Mutating a nanobody against a YCII-related domain-containing protein

The target is a YCII-related domain-containing protein from Actinomycetes, with the sequence: MLVVELVFAPAPERLAARPAHRAALAGLHAEGQLFAAGPWADDQGALLVFVVGRERLEEILEEDPYYRRTPGVEVRSVREWSPVVGFGPRRRVSGAGC

The starting nanobody, numbered sequentially along its chain, is: EVQLVESGGGLVQPGGSLRLSCAASGFTISDAAMAWFRQAPGKEREFVAESTRRGKIFYGASVVGRFTMSRDDSKNTVYLQMNSLRAEDTAVYYCAAVLFGSPSLQYAYWGQGTLVTVSS

A model of the two together, with the target as the first chain:
């Protein structure tokens, strides 16, 4: 897996770009390319865990303006991560809800 | 050694045009995403344009429709054609690059900048 860490600085452009960025992340997650993503509790950065190779990650970072073309967003690092235990969905059979 | 050298800045009247050049050495621009940024006095650096390694071009909202980015692989050079210039376009313009295989996929290489002044 490739883990991307973001650092945020104060910028109104970042907050304005957030809805479109979150929609793009939801699409990647639905397609199995993104395992998880979210901001730190203090909203001063974010962590994203991708299930892609570096070539595909380069495309993702280019296509979404959030990473390199949005004031207040900086990619701090891109690191390969090999989890020993998984954070996977557990199918639950409960009531009428799915 | 990786170097980016901007040229073509100068004084121009509002409504005028300039063409900026960025000559790259130490790498082949076909192996990089290339970009233009600008910084006006007292302001943060602003994204202007990017040409991805695959040839897609993106523009900042403040310049779309007025500026055109291009590249010439035979000269290892990128250009920024700036038309319909305004006082707000006054800034130092920087060329930047993200090389293929870069650890952080960030703009790690920057030119010295070229000054564009738009005034009557």
């Amino acid at each position: 897996m490739l883990v991307v860490e973001l650092v945020f600085a104060p910028a109104p452009e970042r907050l304005a770009a957030r809805p479109a960025h979150r929609a793009a992340l939801a699409g990647l997650h639905a397609e199995g390319q993104l395992f998880a993503a979210g901001p730190w509790a203090d909203d001063q950065g974010a962590l994203l865990v991708f299930v892609v190779g570096r070539e595909r990650l380069e495309e993702i970072l280019e296509e979404d303006p959030y990473y390199r073309r949005t004031p207040g967003v900086e990619v701090r690092s891109v690191r390969e991560w090999s989890p020993v235990v998984g954070f996977g969905p557990r199918r639950r059979v409960s009531g009428a809800g799915c | 050694e990786v170097q980016l050298v901007e040229s073509g800045g100068g004084l121009v009247q509002p409504g005028g045009s300039l063409r900026l050049s960025c000559a790259a050495s130490g790498f082949t621009i076909s192996d990089a995403a290339m970009a233009w940024f600008r910084q006006a006095p007292g302001k943060e650096r602003e994204f202007v344009a990017e040409s991805t390694r695959r040839g897609k071009i993106f523009y900042g909202a403040s310049v779309v429709g007025r500026f055109t980015m291009s590249r010439d692989d035979s000269k290892n050079t990128v250009y920024l054609q700036m038309n319909s210039l305004r006082a707000e376009d006054t800034a130092v313009y920087y060329c930047a690059a993200v090389l293929f295989g870069s650890p952080s996929l960030q703009y790690a290489y920057w030119g010295q900048g070229t000054l564009v002044t738009v005034s009557s």

All structures and binding effects described here come from computation rather than measurement, and may be mistaken.

The first step, Ala33Lys + Phe58Tyr, gives a far poorer predicted binder than the starting design, which remains the baseline. In the binder, Ala33 of CDR1 only grazes the target's Arg68, while Phe58 of CDR2 rests against its Glu63 and Arg69. The variant cannot be placed with confidence, so its contacts are unknown. A long, positive lysine near Arg68 could be at fault, as could the added hydroxyl.

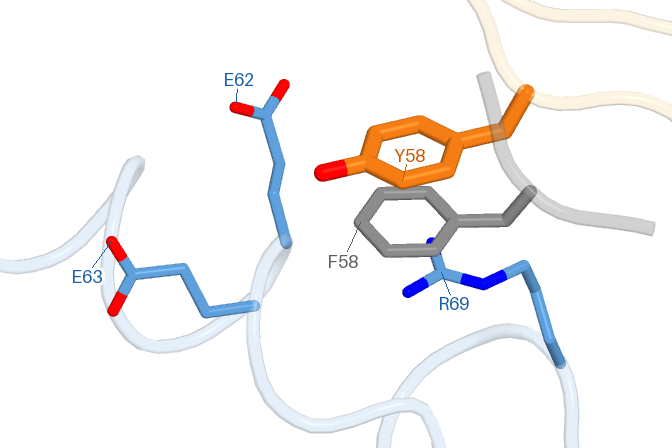
Phe58Tyr beside target Glu62, Glu63 and Arg69, with the old side chain in gray, the new one in orange and target residues in blue. Throughout, dashed lines are the polar contacts of just the one model drawn; the text follows the consensus of the predictions, so the two can differ.

Ala33Ser + Ala108Asn ranks better and becomes the baseline. Where alanine merely brushed target Arg68, the small hydroxyl side chain of Ser33 forms a hydrogen bond to target Glu62. Position 108, in CDR3, makes no lasting contact as either residue. The serine is therefore the likelier source of the gain, although it is not tested alone.

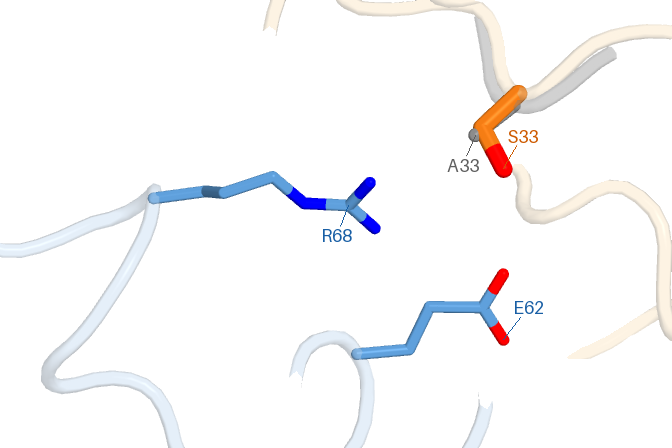
Ala33Ser with target Glu62 and Arg68.

Ser33Gly + Phe100Trp is computed to be unfavorable. Glycine gives up the hydrogen bond to target Glu62. In CDR3, Phe100 lies against target Glu55 and Glu58, whereas tryptophan hydrogen-bonds to Glu55 instead, and the backbone of binder Leu105 gains a bond to target Arg68. These new bonds apparently fail to make up for what is lost, and neither mutation is kept.

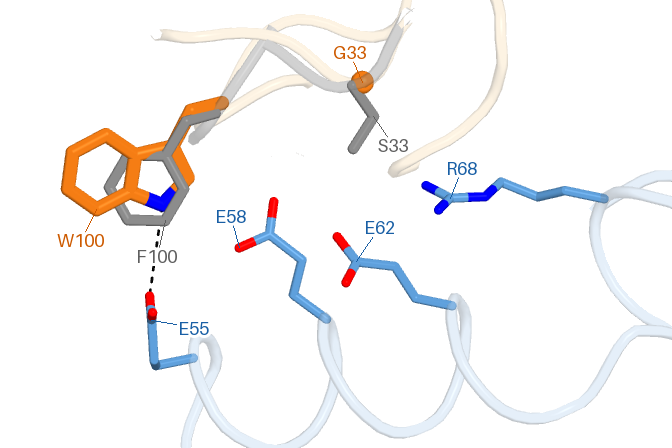
Phe100Trp and Ser33Gly with target Glu55, Glu58, Glu62 and Arg68.

The calculation favors Leu105Gly + Tyr107Phe, and both CDR3 mutations enter the baseline. Leucine contacts target Leu57, Glu58, Leu61 and Val78; glycine gives these up and hydrogen-bonds through its backbone to target Arg68. The ring at 107 stays against Arg68. Binder Phe100 and the Gly101 backbone now reach the target's Arg54, while salt bridges lapse from binder Glu50, Arg53 and Arg54 to target Arg68, Glu58 and Glu62, respectively. Removing the leucine may let the loop settle in a way that outweighs these losses.

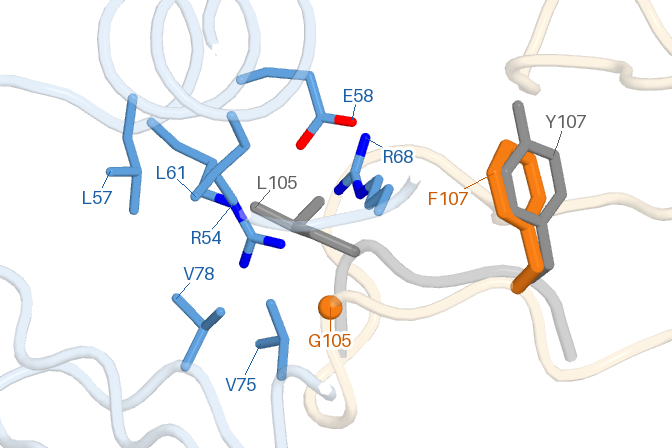
Leu105Gly and Tyr107Phe with target Arg54, Leu57, Glu58, Leu61, Arg68 and Val78.

Phe58Ser + Ser102Leu ranks far worse and yields no reliable model of the complex. In the baseline, Phe58 covers target Glu62 and Arg69, and Ser102 in CDR3 bonds through its backbone to the target's Arg54. Serine is too small to replace an aromatic face, and leucine may disturb the loop, but the two effects cannot be separated.

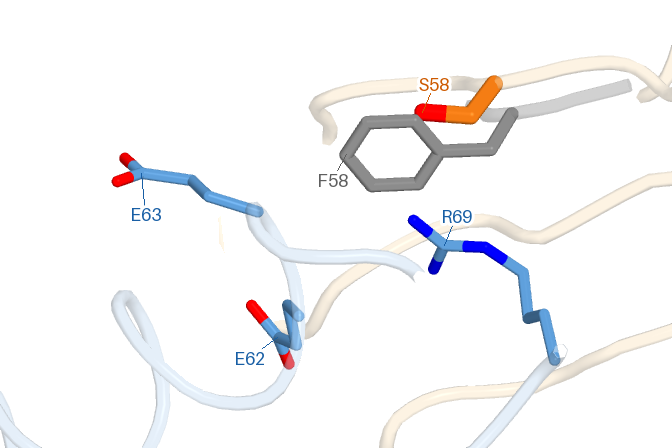
Phe58Ser with target Glu62, Glu63 and Arg69.

Glu50Ile + Phe100Asp is strongly disfavored, and its binding geometry is left uncertain. Isoleucine cannot make the salt bridge that joins Glu50 of CDR2 to target Arg69. Aspartate replaces a ring that lies across the target's Arg54, Glu55 and Glu58, and would bring a negative charge close to those glutamates. Either change could plausibly account for the result.

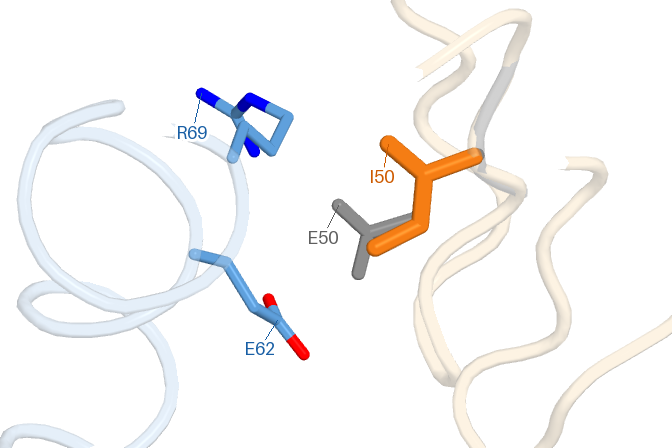
Glu50Ile, laid onto the earlier design's pose, with target Glu62 and Arg69.

Ser33Gly + Phe107Tyr is a poorer predicted binder than the baseline. The restored tyrosine leans on target Arg68 just as phenylalanine does, while glycine again forfeits the hydrogen bond to target Glu62. That bond is the visible difference, which supports a role for Ser33 without excluding a cost from the tyrosine hydroxyl.

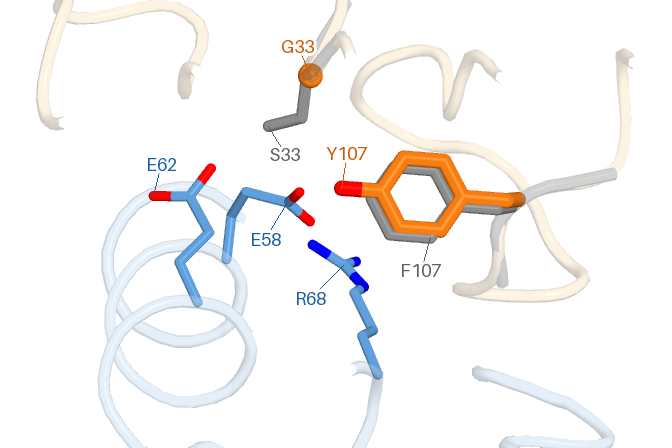
Phe107Tyr and Ser33Gly with target Glu58, Glu62 and Arg68.

With Thr52Tyr + Phe100Asn the design ranks far worse, and no trustworthy pose emerges. Thr52 of CDR2 sits against target Glu62, where a much larger tyrosine may not fit. Asparagine removes the ring at 100 without adding a charge, so the broad contact of Phe100 with the target's Arg54, Glu55 and Glu58 may matter in itself.

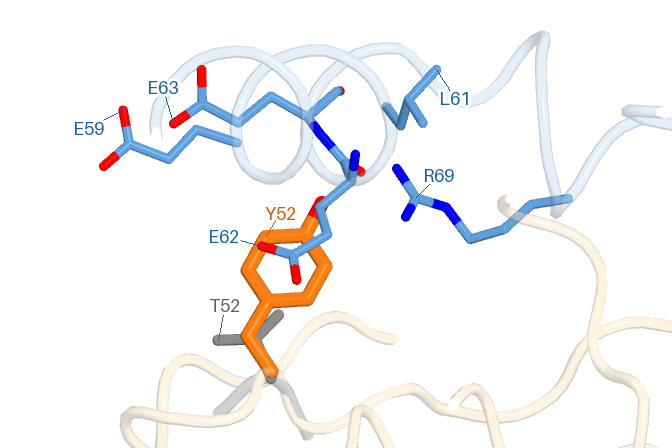
Thr52Tyr, laid onto the earlier design's pose, with target Glu59, Leu61, Glu62, Glu63 and Arg69.

Ser104Val + Asn108Lys is computed to be unfavorable. At 104 in CDR3, serine and valine alike only skim the target strand at Val75, Arg76 and Ser77, and neither residue at 108 holds a contact. The interface offers no explanation for this decline.

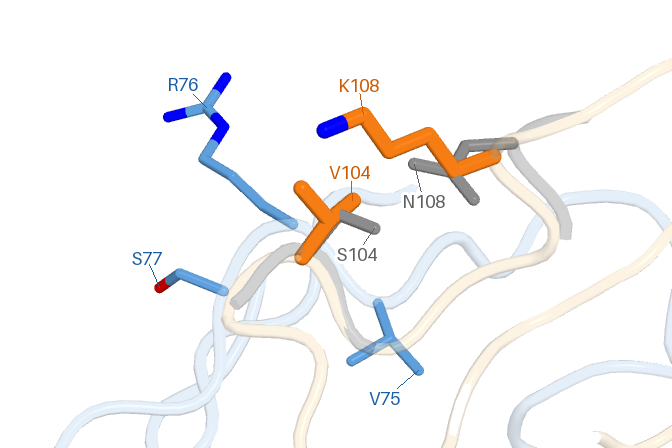
Ser104Val and Asn108Lys with target Val75, Arg76 and Ser77.

Ser33Asn + Ser102Arg gives a much poorer predicted binder. Asparagine keeps the hydrogen bond to target Glu62 and adds another to Glu58. However, Arg102 finds no stable partner, and the backbone bonds from binder positions 101 and 102 to the target's Arg54 disappear. Repulsion between the arginines is one possible cause. An extra hydrogen bond evidently does not guarantee a better design.

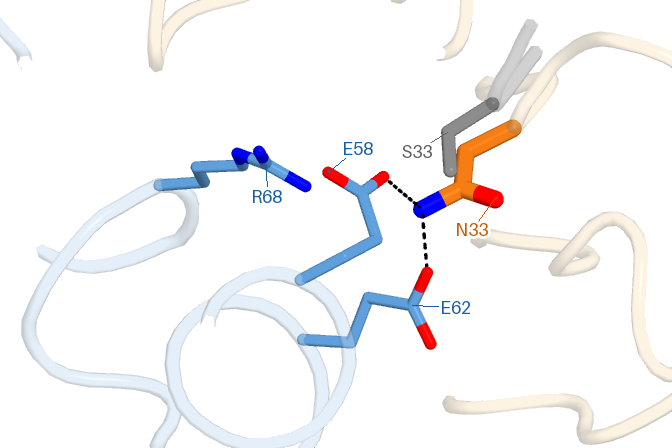
Ser33Asn with target Glu58, Glu62 and Arg68.

The calculation disfavors Phe58His + Gly101Leu. The smaller, more polar histidine stays against target Arg69 but loses Glu62. In CDR3, Leu101 rests on the target's Arg54 in place of the backbone hydrogen bond that glycine makes. Each mutation thus gives up a contact, and either could be responsible.

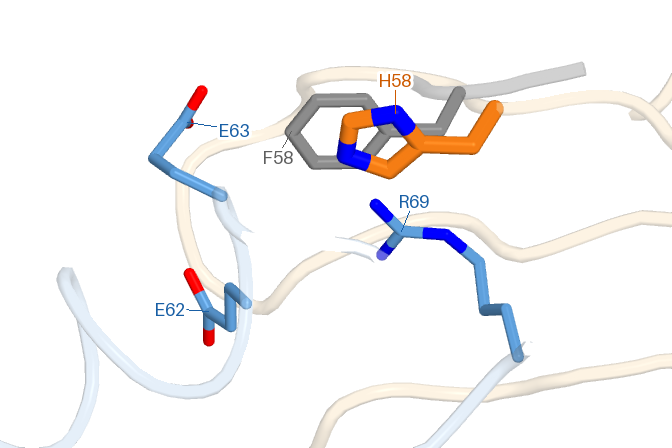
Phe58His with target Glu62, Glu63 and Arg69.

Arg53Ala + Gly101Glu ranks far worse, with a complex too uncertain to interpret. Alanine removes the salt bridge from Arg53 in CDR2 to target Glu55. A glutamate at 101 might in principle pair with the target's Arg54, but it also stiffens the loop, and both mutations make the binder more negative toward a helix rich in glutamate.

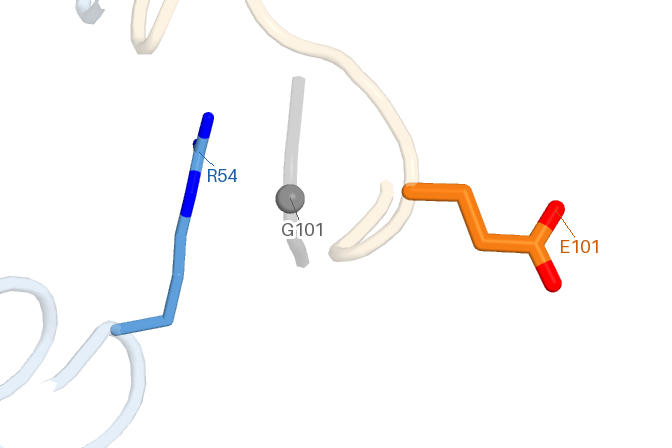
Gly101Glu with target Arg54.

Gln106Arg is a better predicted binder and becomes the baseline. In CDR3, glutamine simply lies against target Glu74. Arginine keeps that contact, adds a salt bridge to it, and hydrogen-bonds to the backbone of target Val75 and Arg76. Its long, positive side chain suits a strand offering both an acid and backbone acceptors. Since the mutation is made alone, the gain belongs to it, and comes despite the loss of the backbone bonds from binder Gly101 and Ser102 to the target's Arg54.

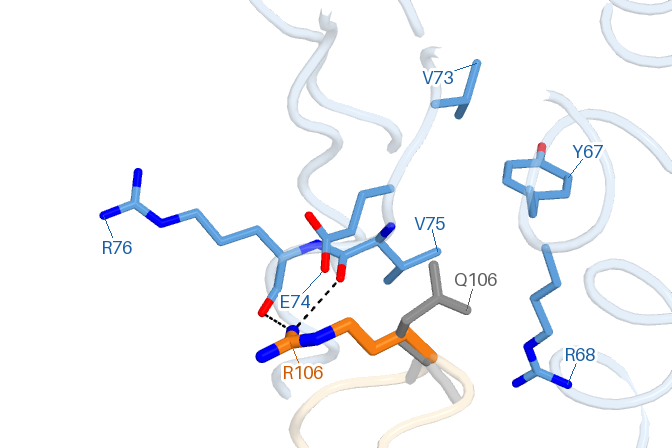
Gln106Arg with target Tyr67, Arg68, Val73, Glu74, Val75 and Arg76.

Arg54Tyr + Phe58Ser is computed to be strongly unfavorable. The binder's Arg54, in CDR2, forms salt bridges to target Glu55 and Glu59, whereas tyrosine retains only its packing against Glu59. Ser58 hardly reaches target Arg69, where phenylalanine spans Glu62, Glu63 and Arg69. The backbone bonds from binder Gly101 and Ser102 return, but they seem a poor exchange for the charge pairs and the aromatic surface.

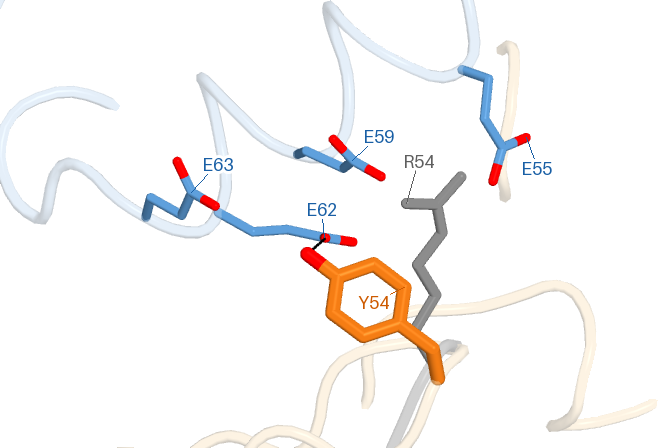
Arg54Tyr with target Glu55, Glu59, Glu62 and Glu63.

Gly105Phe + Arg106Gln is heavily disfavored. Phe105 keeps the backbone bond to target Arg68 and adds contacts with the target's Arg54, Leu57, Glu58, Leu61 and Val78. Gln106 touches target Val75 and bonds to the Tyr67 backbone, but loses the Glu74 salt bridge. Binder Glu50 and Arg53 regain salt bridges, while Phe58, Val98 and Phe100 each lose some packing. Undoing the arginine probably explains part of the decline, and bulk at 105 may shift the binder as leucine seemed to.

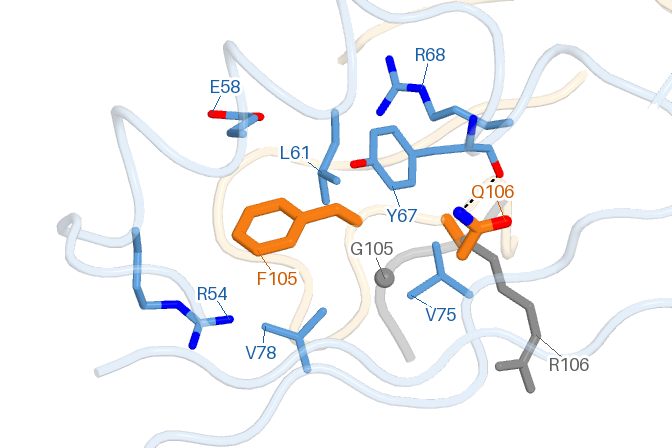
Gly105Phe and Arg106Gln with target Arg54, Glu58, Leu61, Tyr67, Arg68, Val75 and Val78.

Ser102Thr + Pro103Gly ranks worse. Ser102 has only a slight contact with the target's Arg54 and Val78, which threonine loses. Pro103 makes a backbone-to-backbone hydrogen bond with target Val78, whereas glycine only brushes the target, and binder Phe58 also loses contact with target Glu63. The rigidity of proline may hold CDR3 in position against the strand.

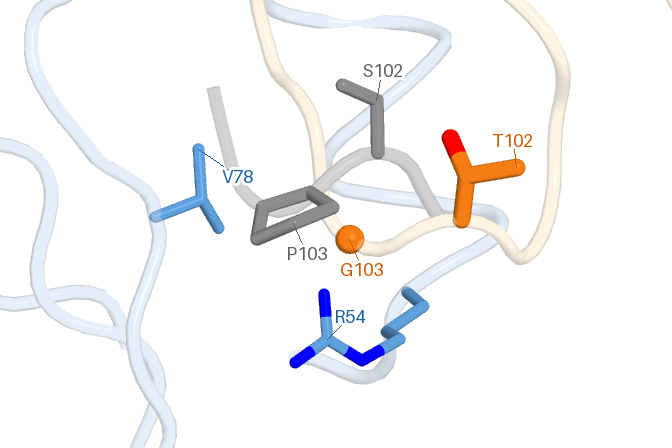
Pro103Gly and Ser102Thr with target Arg54 and Val78.

Val98Gln + Gly101Glu makes a far poorer predicted binder. At 98 in CDR3, a hydrogen bond to target Arg68 replaces the nonpolar contact of valine. Glu101 does not pair with the target's Arg54, which glycine lightly touches. Although binder Glu50 gains a salt bridge to Arg68, Gly105 loses its backbone bond there, and Phe58 and Phe100 lose contact with target Glu63 and Glu55, respectively. The polar substitutions appear to unsettle the surrounding fit.

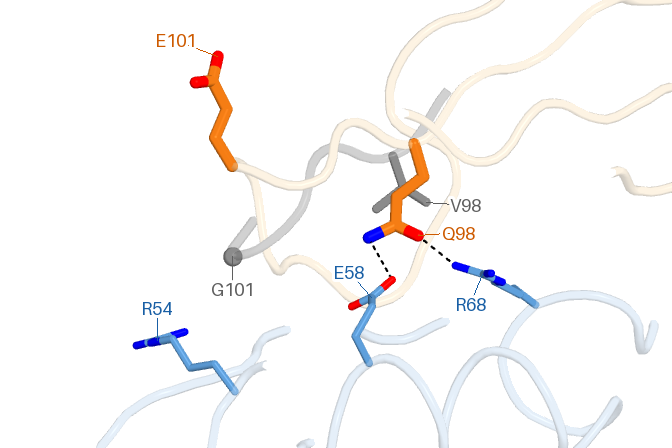
Val98Gln and Gly101Glu with target Arg54, Glu58 and Arg68.

Arg53His + Arg54Tyr ranks far worse. His53 lies against target Glu58 and hydrogen-bonds to Glu62, and Tyr54 rests on target Glu59 and Glu62. Both still touch the helix, but the salt bridges that the binder's arginines make to Glu55 and Glu59 are gone. This acidic surface seems to need positive charge more than additional contact.

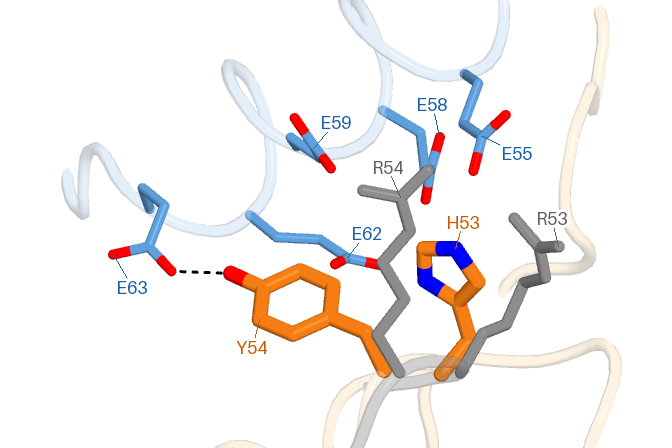
Arg54Tyr and Arg53His with target Glu55, Glu58, Glu59, Glu62 and Glu63.

The best design overall carries Ala33Ser + Leu105Gly + Gln106Arg + Tyr107Phe + Ala108Asn. It ranks far better than the start, and its interface is predicted with confidence. Its sequence is: EVQLVESGGGLVQPGGSLRLSCAASGFTISDASMAWFRQAPGKEREFVAESTRRGKIFYGASVVGRFTMSRDDSKNTVYLQMNSLRAEDTAVYYCAAVLFGSPSGRFNYWGQGTLVTVSS

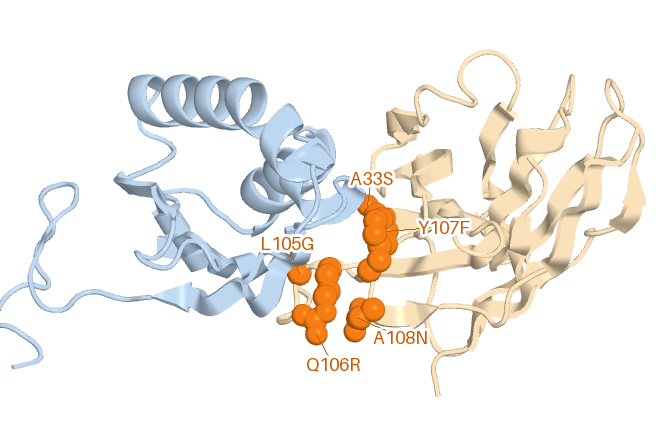
The whole final complex, with the target in pale blue, the binder in pale orange and side chains that differ from the start as orange spheres.

Against this target, the predictions favor a binder that matches charges patch by patch. The acidic helix is met by the binder's Arg53, Arg54 and Lys56, which pair with target Glu55, Glu59 and Glu63, and by the small Ser33 and Thr52 at target Glu62. Binder Phe100 lays an aromatic face across the target's Arg54, Glu55 and Glu58. Target Arg69 takes an acid, Glu50, together with the rings of Phe58 and framework Phe47, while target Arg68 takes the nonpolar Val98 and Phe107 and the backbone of Gly105. Along the target strand, the predictions favor Pro103 bonding to Val78 and an arginine at 106 reaching Glu74 and the neighboring backbone.

The calculation disfavors designs that strip positive charge from binder positions 53 and 54, replace Phe58 or Phe100, lose the hydrogen bond at 33, or place larger side chains at 101, 102 or 105. Only Gln106Arg is tested alone, so the other preferences are inferred from paired mutations and from contacts that persist in the models.